# Designing a minibinder against a Burkholderiales helix-turn-helix protein

A binder at this site had to match greasy leucine and tryptophan side chains set among amides and charged groups, which are costly to strip of water without offering a new partner. The target was a helix-turn-helix protein from Burkholderiales, possibly a single domain of it, and the binder was a helical protein of 68 residues. All structures and effects on binding were computed, not measured.

Target sequence: MKERPSPRKGSPSAESKRHFAGTDNPRHLRIINALQVRPRPREDVDRISGASNGPELIAELRRRGLDVPCSRTPCIDKDGFEVLRGIYHLTDSDKARLCAWLARRAKGGRP

Starting binder: SEEEEEEEMLELMKKMSEKEKIRFQFIQNSINVLKWMIEKGKATEEIKEALEAAKEKKQKFIDAVENQ

Backbone model:
Amino acid sequence: MKERPSPRKGSPSAESKRHFAGTDNPRHLRIINALQVRPRPREDVDRISGASNGPELIAELRRRGLDVPCSRTPCIDKDGFEVLRGIYHLTDSDKARLCAWLARRAKGGRP
Amino acid sequence: SEEEEEEEMLELMKKMSEKEKIRFQFIQNSINVLKWMIEKGKATEEIKEALEAAKEKKQKFIDAVENQ
Repeated sequence: MKERPSPRKGSPSAESKRHFAGTDNPRHLRIINALQVRPRPREDVDRISGASNGPELIAELRRRGLDVPCSRTPCIDKDGFEVLRGIYHLTDSDKARLCAWLARRAKGGRP
Repeated sequence: SEEEEEEEMLELMKKMSEKEKIRFQFIQNSINVLKWMIEKGKATEEIKEALEAAKEKKQKFIDAVENQ
């Protein structure tokens, strides 16, 4: 009788190619660093990336393998109407992918 | 505080060249990821050593920028 139930969780049906491909784009690096510090509203992402380019840079990061979800938060606009404001953040999976990327990069720097 | 550290970081980055900004951002991103690994209880000795090395590199970078 074999019963070694090894109860482990895990997410066996992992997405193929779910890794961060990396970047040397300084605007990507600024956005990633800012999000590592805390979640950011879209306005902060636009400011950090140079005004009109934030959503495109987020899309580039997503294409390279990060999730970077946008949560909706209620707020009041200047006319007193309730609206939803987007708040970007890094998931734990995003942070793990960034960690793996930086570890791979450090190996590539060895002589 | 985190807000004060951000302000200090922004002021410091104004003194850097574009190449220096990129290098500094990689150092800072590495520190943040290594801190996260420790916070999650995933620290190995290798990760702790890497964090200390990255902090040293950051401080040397700051010192060099401030001595210009």

The binder's second helix lay across the target, while its first helix reached a group of target arginines. Each variant was made from, and compared with, the working design, meaning the best obtained up to that point. All mutations refer to the binder.

## 1. F26Y and M37F

With F26Y and M37F, both in the second helix, the modelled interface deteriorated sharply. Binder Phe26 had rested against target Leu29, Trp101, Leu102 and Arg105, and binder Met37 against target Cys99. The variant could not be placed reliably, so the effects of the added hydroxyl and the new ring could not be separated.

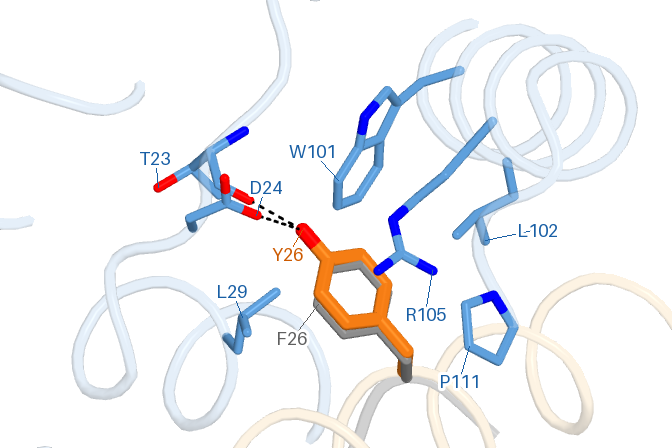
F26Y near target Leu29, Trp101, Leu102 and Arg105, with the old side chain gray, the new one orange and target residues blue. These views use one predicted model apiece and draw its polar contacts as dashes; the text counts only contacts that most of the models share.

## 2. F26Y and Q28V

Pairing F26Y with Q28V caused the modelled interface to deteriorate. Binder Tyr26 kept the phenylalanine's packing and added hydrogen bonds to target Asp24 and the Thr23 backbone, while binder Val28 touched target Asn33 as glutamine had. The contacts did not explain the loss, but extra hydrogen bonds evidently did not guarantee a gain.

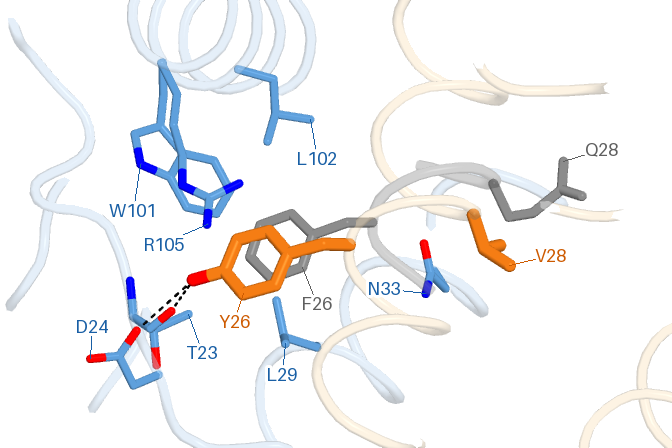
F26Y and Q28V with target Thr23, Asp24, Asn33 and Trp101.

## 3. E6R and Q25V

E6R and Q25V together produced a large deterioration in the modelled interface. In the first helix, binder Glu6 had formed salt bridges with target Arg38 and Arg40. Binder Gln25 had touched target Leu29 and Arg30 and hydrogen-bonded to Asn33. No dependable pose emerged, although placing a positive charge among arginines was a plausible contributor.

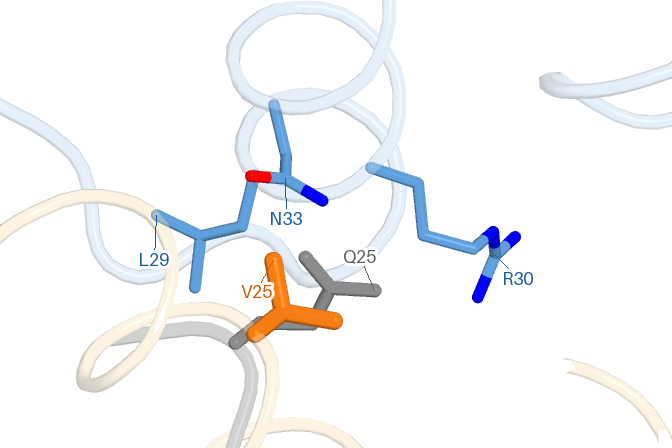
Q25V near target Leu29, Arg30 and Asn33, with the variant laid onto the earlier design's pose.

## 4. N29Q

N29Q left the modelled interface essentially unchanged. Midway along the second helix, binder Asn29 had packed and hydrogen-bonded against target Asn33. The longer glutamine retained a hydrogen bond there and reached target Trp101, but binder Phe26 lost touch with target Leu102.

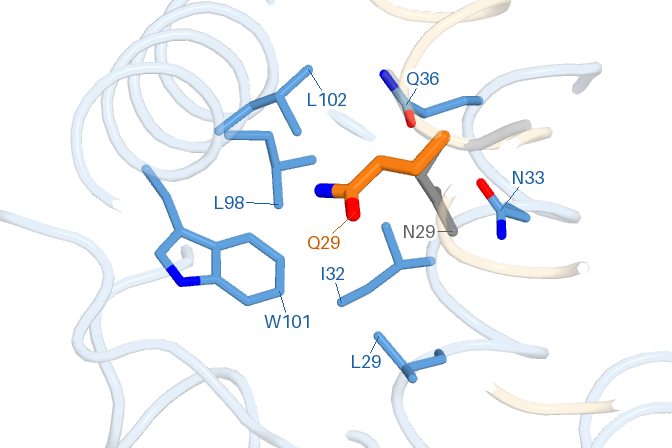
N29Q beside target Asn33, Trp101 and Leu102.

## 5. N29L

N29L improved the modelled interface greatly. Binder Leu29 packed against target Trp101 and Leu102, which asparagine had not reached, and hydrogen-bonded to target Asn33 through its backbone. Elsewhere, binder Glu2 gained a salt bridge with target Arg38, and binder Trp36 exchanged packing for a hydrogen bond at target Asp92.

Glutamine had also reached Trp101 without benefit, so the gain probably came from covering these hydrophobic residues with a nonpolar side chain. This variant became the working design.

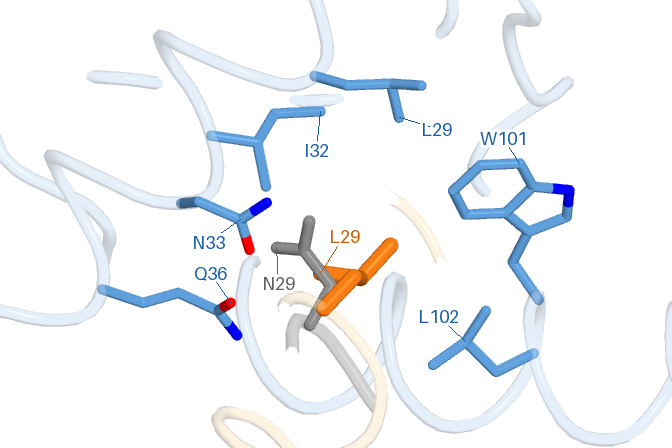
N29L beside target Asn33, Trp101 and Leu102.

## 6. Q25W and F26W

The modelled interface deteriorated severely with Q25W and F26W. Binder Trp25 packed against target Leu29, Arg30 and Asn33 but lacked glutamine's side-chain hydrogen bond to Asn33. Binder Trp26 kept the phenylalanine's partners, and binder Trp36 lost its hydrogen bond to target Asp92. The adjacent indoles may have been too bulky for the helix to seat well.

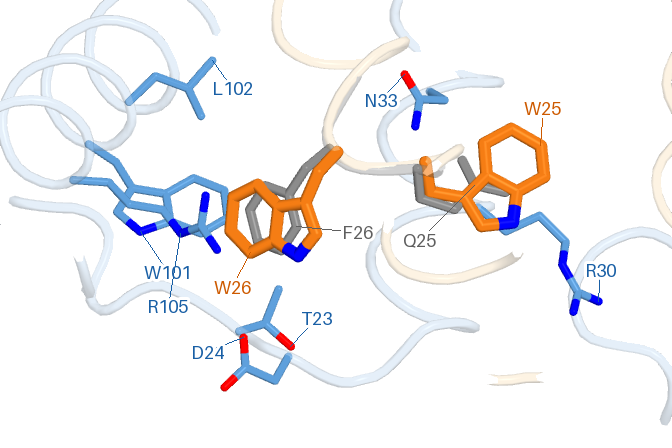
F26W and Q25W with target Arg30, Asn33, Trp101 and Leu102.

## 7. S30P and E46D

S30P combined with E46D made the modelled interface deteriorate. Binder position 30 only grazed target Leu102 as either serine or proline, and position 46, in the third helix, had no lasting target contact. However, binder Phe26 lost target Leu102, and binder Leu29 lost its backbone bond to target Asn33. Proline, which lacks a backbone NH, may have distorted the binding helix.

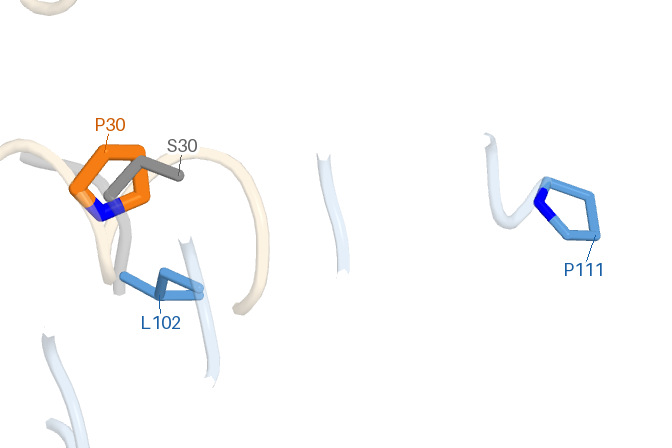
S30P with target Leu102 and Pro111.

## 8. F26K

On introducing F26K, the modelled interface deteriorated. Binder Lys26 formed a salt bridge with target Asp24 and still touched Leu29 and Trp101, but it gave up Leu102 and brought a positive charge close to Arg105. An exposed salt bridge apparently could not offset that repulsion and the reduced nonpolar cover.

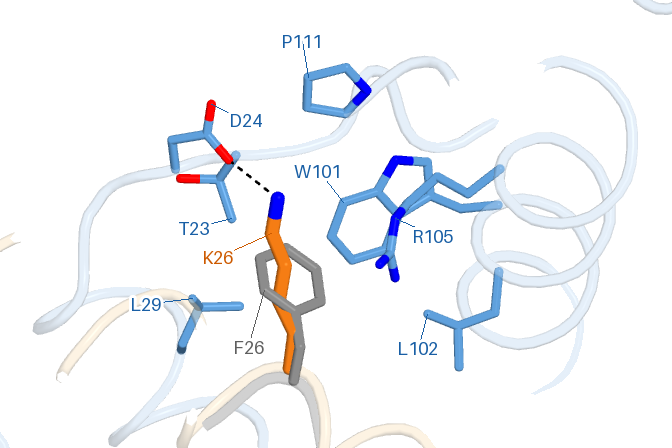
F26K among target Asp24, Leu29, Trp101 and Arg105.

## 9. Q25G and F26I

Q25G and F26I together improved the modelled interface. Binder Ile26 kept all the phenylalanine's partners, whereas Gly25 shed glutamine's side-chain contacts and retained only the backbone hydrogen bond to target Asn33. New packing joined binder Lys21, Ile22 and Leu29 to target Pro26, Asp24 and Gln36, respectively, although binder Glu6 lost target Arg38.

The smaller residues may have let the helix settle closer, but neither mutation was tested alone. Both were carried forward with N29L as the working design.

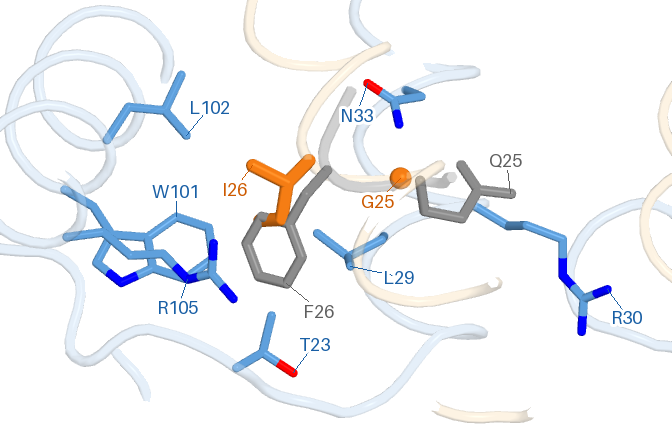
F26I and Q25G with target Leu29, Arg30, Asn33 and Trp101.

## 10. E2R

E2R had no appreciable effect on the modelled interface. Near the start of the first helix, binder Glu2 had formed a salt bridge with target Arg38, and its replacement packed against that residue despite their like charges. Binder Glu6 regained its own bridge to Arg38, perhaps compensating.

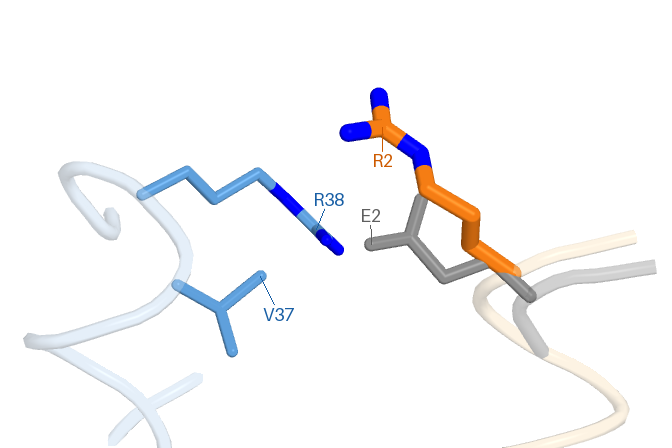
E2R beside target Val37 and Arg38.

## 11. I26M

The modelled interface held steady with I26M. Binder Met26 touched target Leu29, Trp101 and Arg105 but, unlike isoleucine, missed Leu102. Lysine had also missed Leu102 in an earlier design, so methionine's tolerance suggested that an uncharged, nonpolar side chain mattered more than that particular contact.

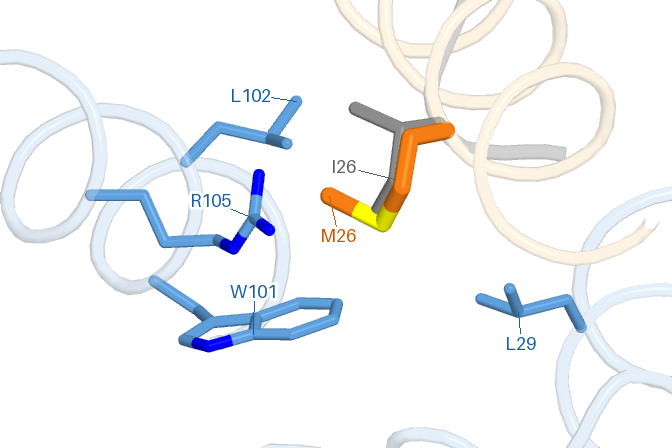
I26M among target Leu29, Trp101, Leu102 and Arg105.

## 12. E6H and E18N

E6H and E18N made little difference to the modelled interface. Binder His6 replaced glutamate's salt bridges to target Arg40 and Arg47 with a hydrogen bond to Arg47. Binder position 18, in the second helix, merely brushed target Pro26 before and after. These salt bridges appeared dispensable, possibly because water competed for the charges.

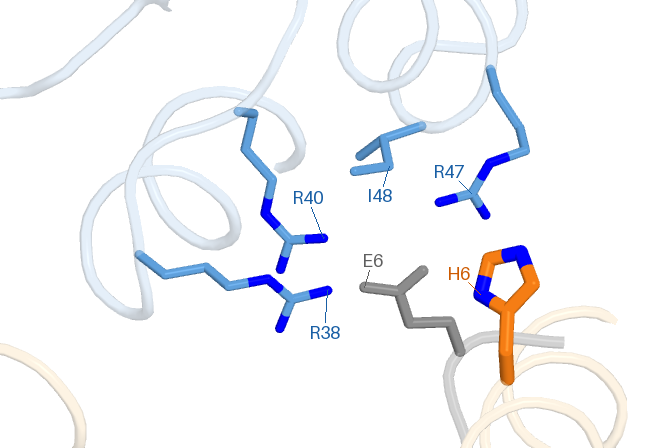
E6H near target Arg38, Arg40, Arg47 and Ile48.

## 13. N32F

N32F led the modelled interface to deteriorate. Binder Asn32, in the second helix, had hydrogen-bonded to target Asn33 and packed against Gln36. Phenylalanine kept Gln36 and reached Lys95 but could not make that bond, and binder Trp36 lost its bond to target Asp92. A small amide seemed better suited to these polar neighbors than an aromatic ring.

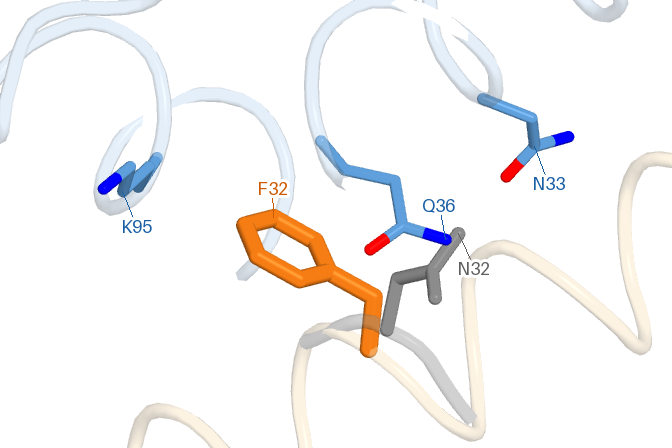
N32F with target Asn33, Gln36 and Lys95.

## 14. V33I

With V33I, the modelled interface neither improved nor deteriorated. Binder Ile33 preserved valine's packing against target Cys99 and Leu102 and added Lys95, while binder Leu29 exchanged target Gln36 for Leu98. This part of the second helix accommodated an extra carbon without evident benefit.

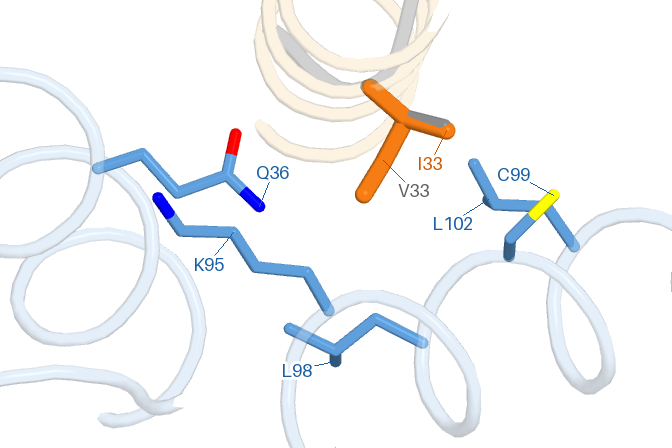
V33I near target Lys95, Leu98, Cys99 and Leu102.

## 15. L10N and M37P

A steep deterioration in the modelled interface followed L10N and M37P. In the first helix, binder Asn10 lost leucine's faint contact with target Arg30. Binder Pro37 packed against target Cys99, which methionine had by then only skimmed, but binder Trp36 lost target Ala96 and its bond to Asp92. The salt bridge from binder Lys40 to target Asp92 also disappeared.

These neighboring losses suggested that proline had disturbed the second helix, although replacing a leucine might also have weakened the binder's fold.

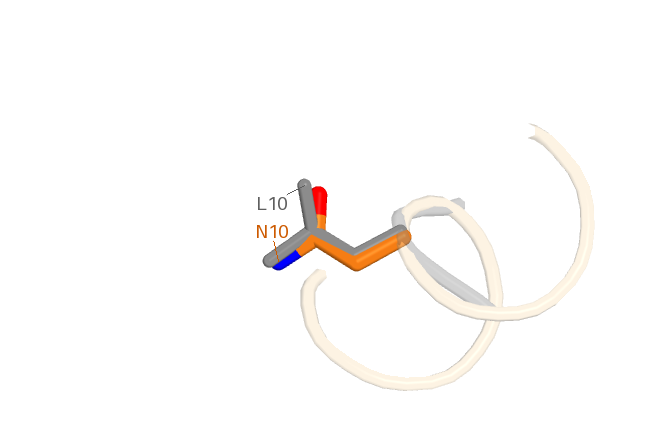
L10N with the old binder laid onto the new pose and no target residue close enough to be drawn.

## 16. I26M and N32H

When I26M was joined by N32H, the modelled interface deteriorated. Binder Met26 again missed target Leu102. Binder His32 packed against target Asn33 and Gln36 without asparagine's hydrogen bond, and binder Gln28 lost touch with Asn33. Because I26M alone had been neutral, N32H was the likelier cause, echoing the result with phenylalanine.

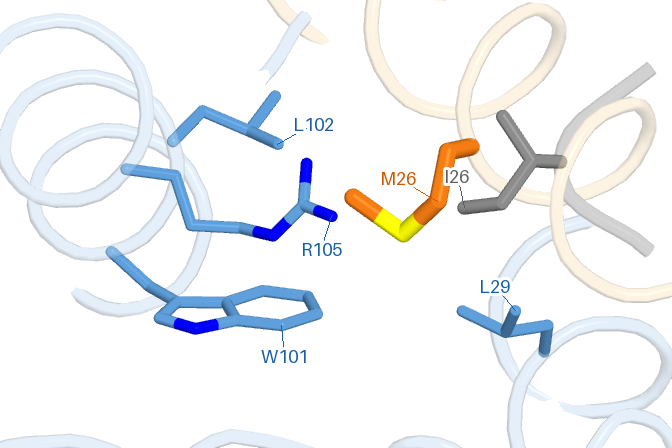
I26M with target Leu29, Trp101, Leu102 and Arg105.

## 17. E6D and I22M

E6D and I22M left the modelled interface about level. Binder Asp6 kept the salt bridges to target Arg40 and Arg47 and touched Ile48, but approached the like-charged Asp44. Early in the second helix, binder Met22 added target Asn25 and Leu29 to isoleucine's contacts with Asp24 and Pro26. The broader contact brought no net gain.

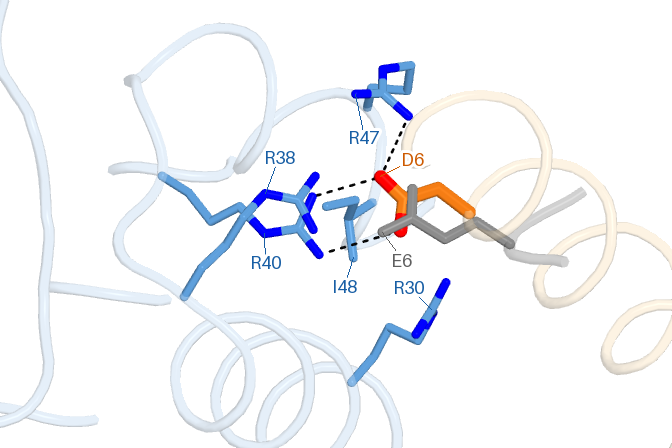
E6D near target Arg38, Arg40, Arg47 and Ile48.

## 18. S30F

The modelled interface stayed much the same after S30F. Binder Phe30 packed against target Leu102, which serine had scarcely reached. The position had room for a ring, but Leu102 was already engaged by binder Ile26, Leu29 and Val33, perhaps leaving little to gain.

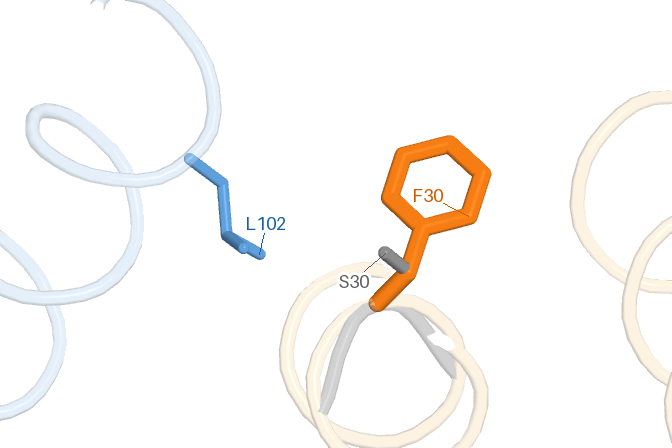
S30F beside target Leu102.

## 19. R23E

R23E did not noticeably alter the modelled interface. Neither arginine nor glutamate at this position of the binder's second helix made a persistent target contact, consistent with the indifference to charge reversal.

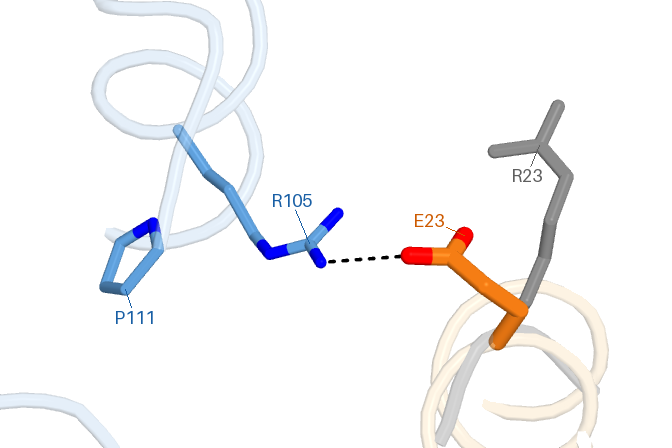
R23E with target Arg105 and Pro111.

## The final design and what the target wants

The best design overall was variant 9, carrying Q25G, F26I and N29L. Its modelled interface was greatly improved over the start and was predicted with confidence.

Final binder: SEEEEEEEMLELMKKMSEKEKIRFGIIQLSINVLKWMIEKGKATEEIKEALEAAKEKKQKFIDAVENQ

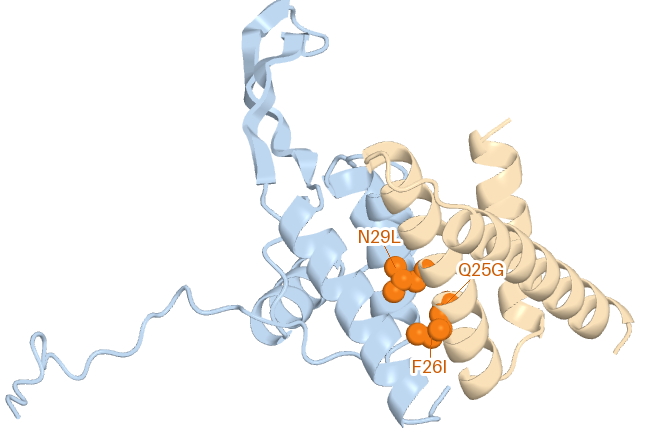
The whole final complex, with the target pale blue, the binder pale orange and side chains that differ from the start as orange spheres.

The predictions favored an unbroken second helix presenting nonpolar side chains to target Leu29, Trp101, Leu102 and Cys99. Leucine at binder position 29 was the clearest preference, outperforming both amides. Isoleucine or methionine suited position 26, and valine or isoleucine suited position 33. Glycine at position 25 was favored together with Ile26.

Around this core, the predictions favored asparagine at binder position 32, hydrogen-bonded to target Asn33. Binder Trp36 and Lys40 engaged target Asp92, although neither was mutated to test its importance. The binder's acidic residues at positions 2 and 6 complemented the target arginines but could each be replaced without a predicted penalty.

The predictions argued against lysine at binder position 26 and rings at position 32. Less certainly, because the evidence came from paired mutations, they also disfavored tyrosine at 26, adjacent tryptophans at 25 and 26, and proline within the binding helix.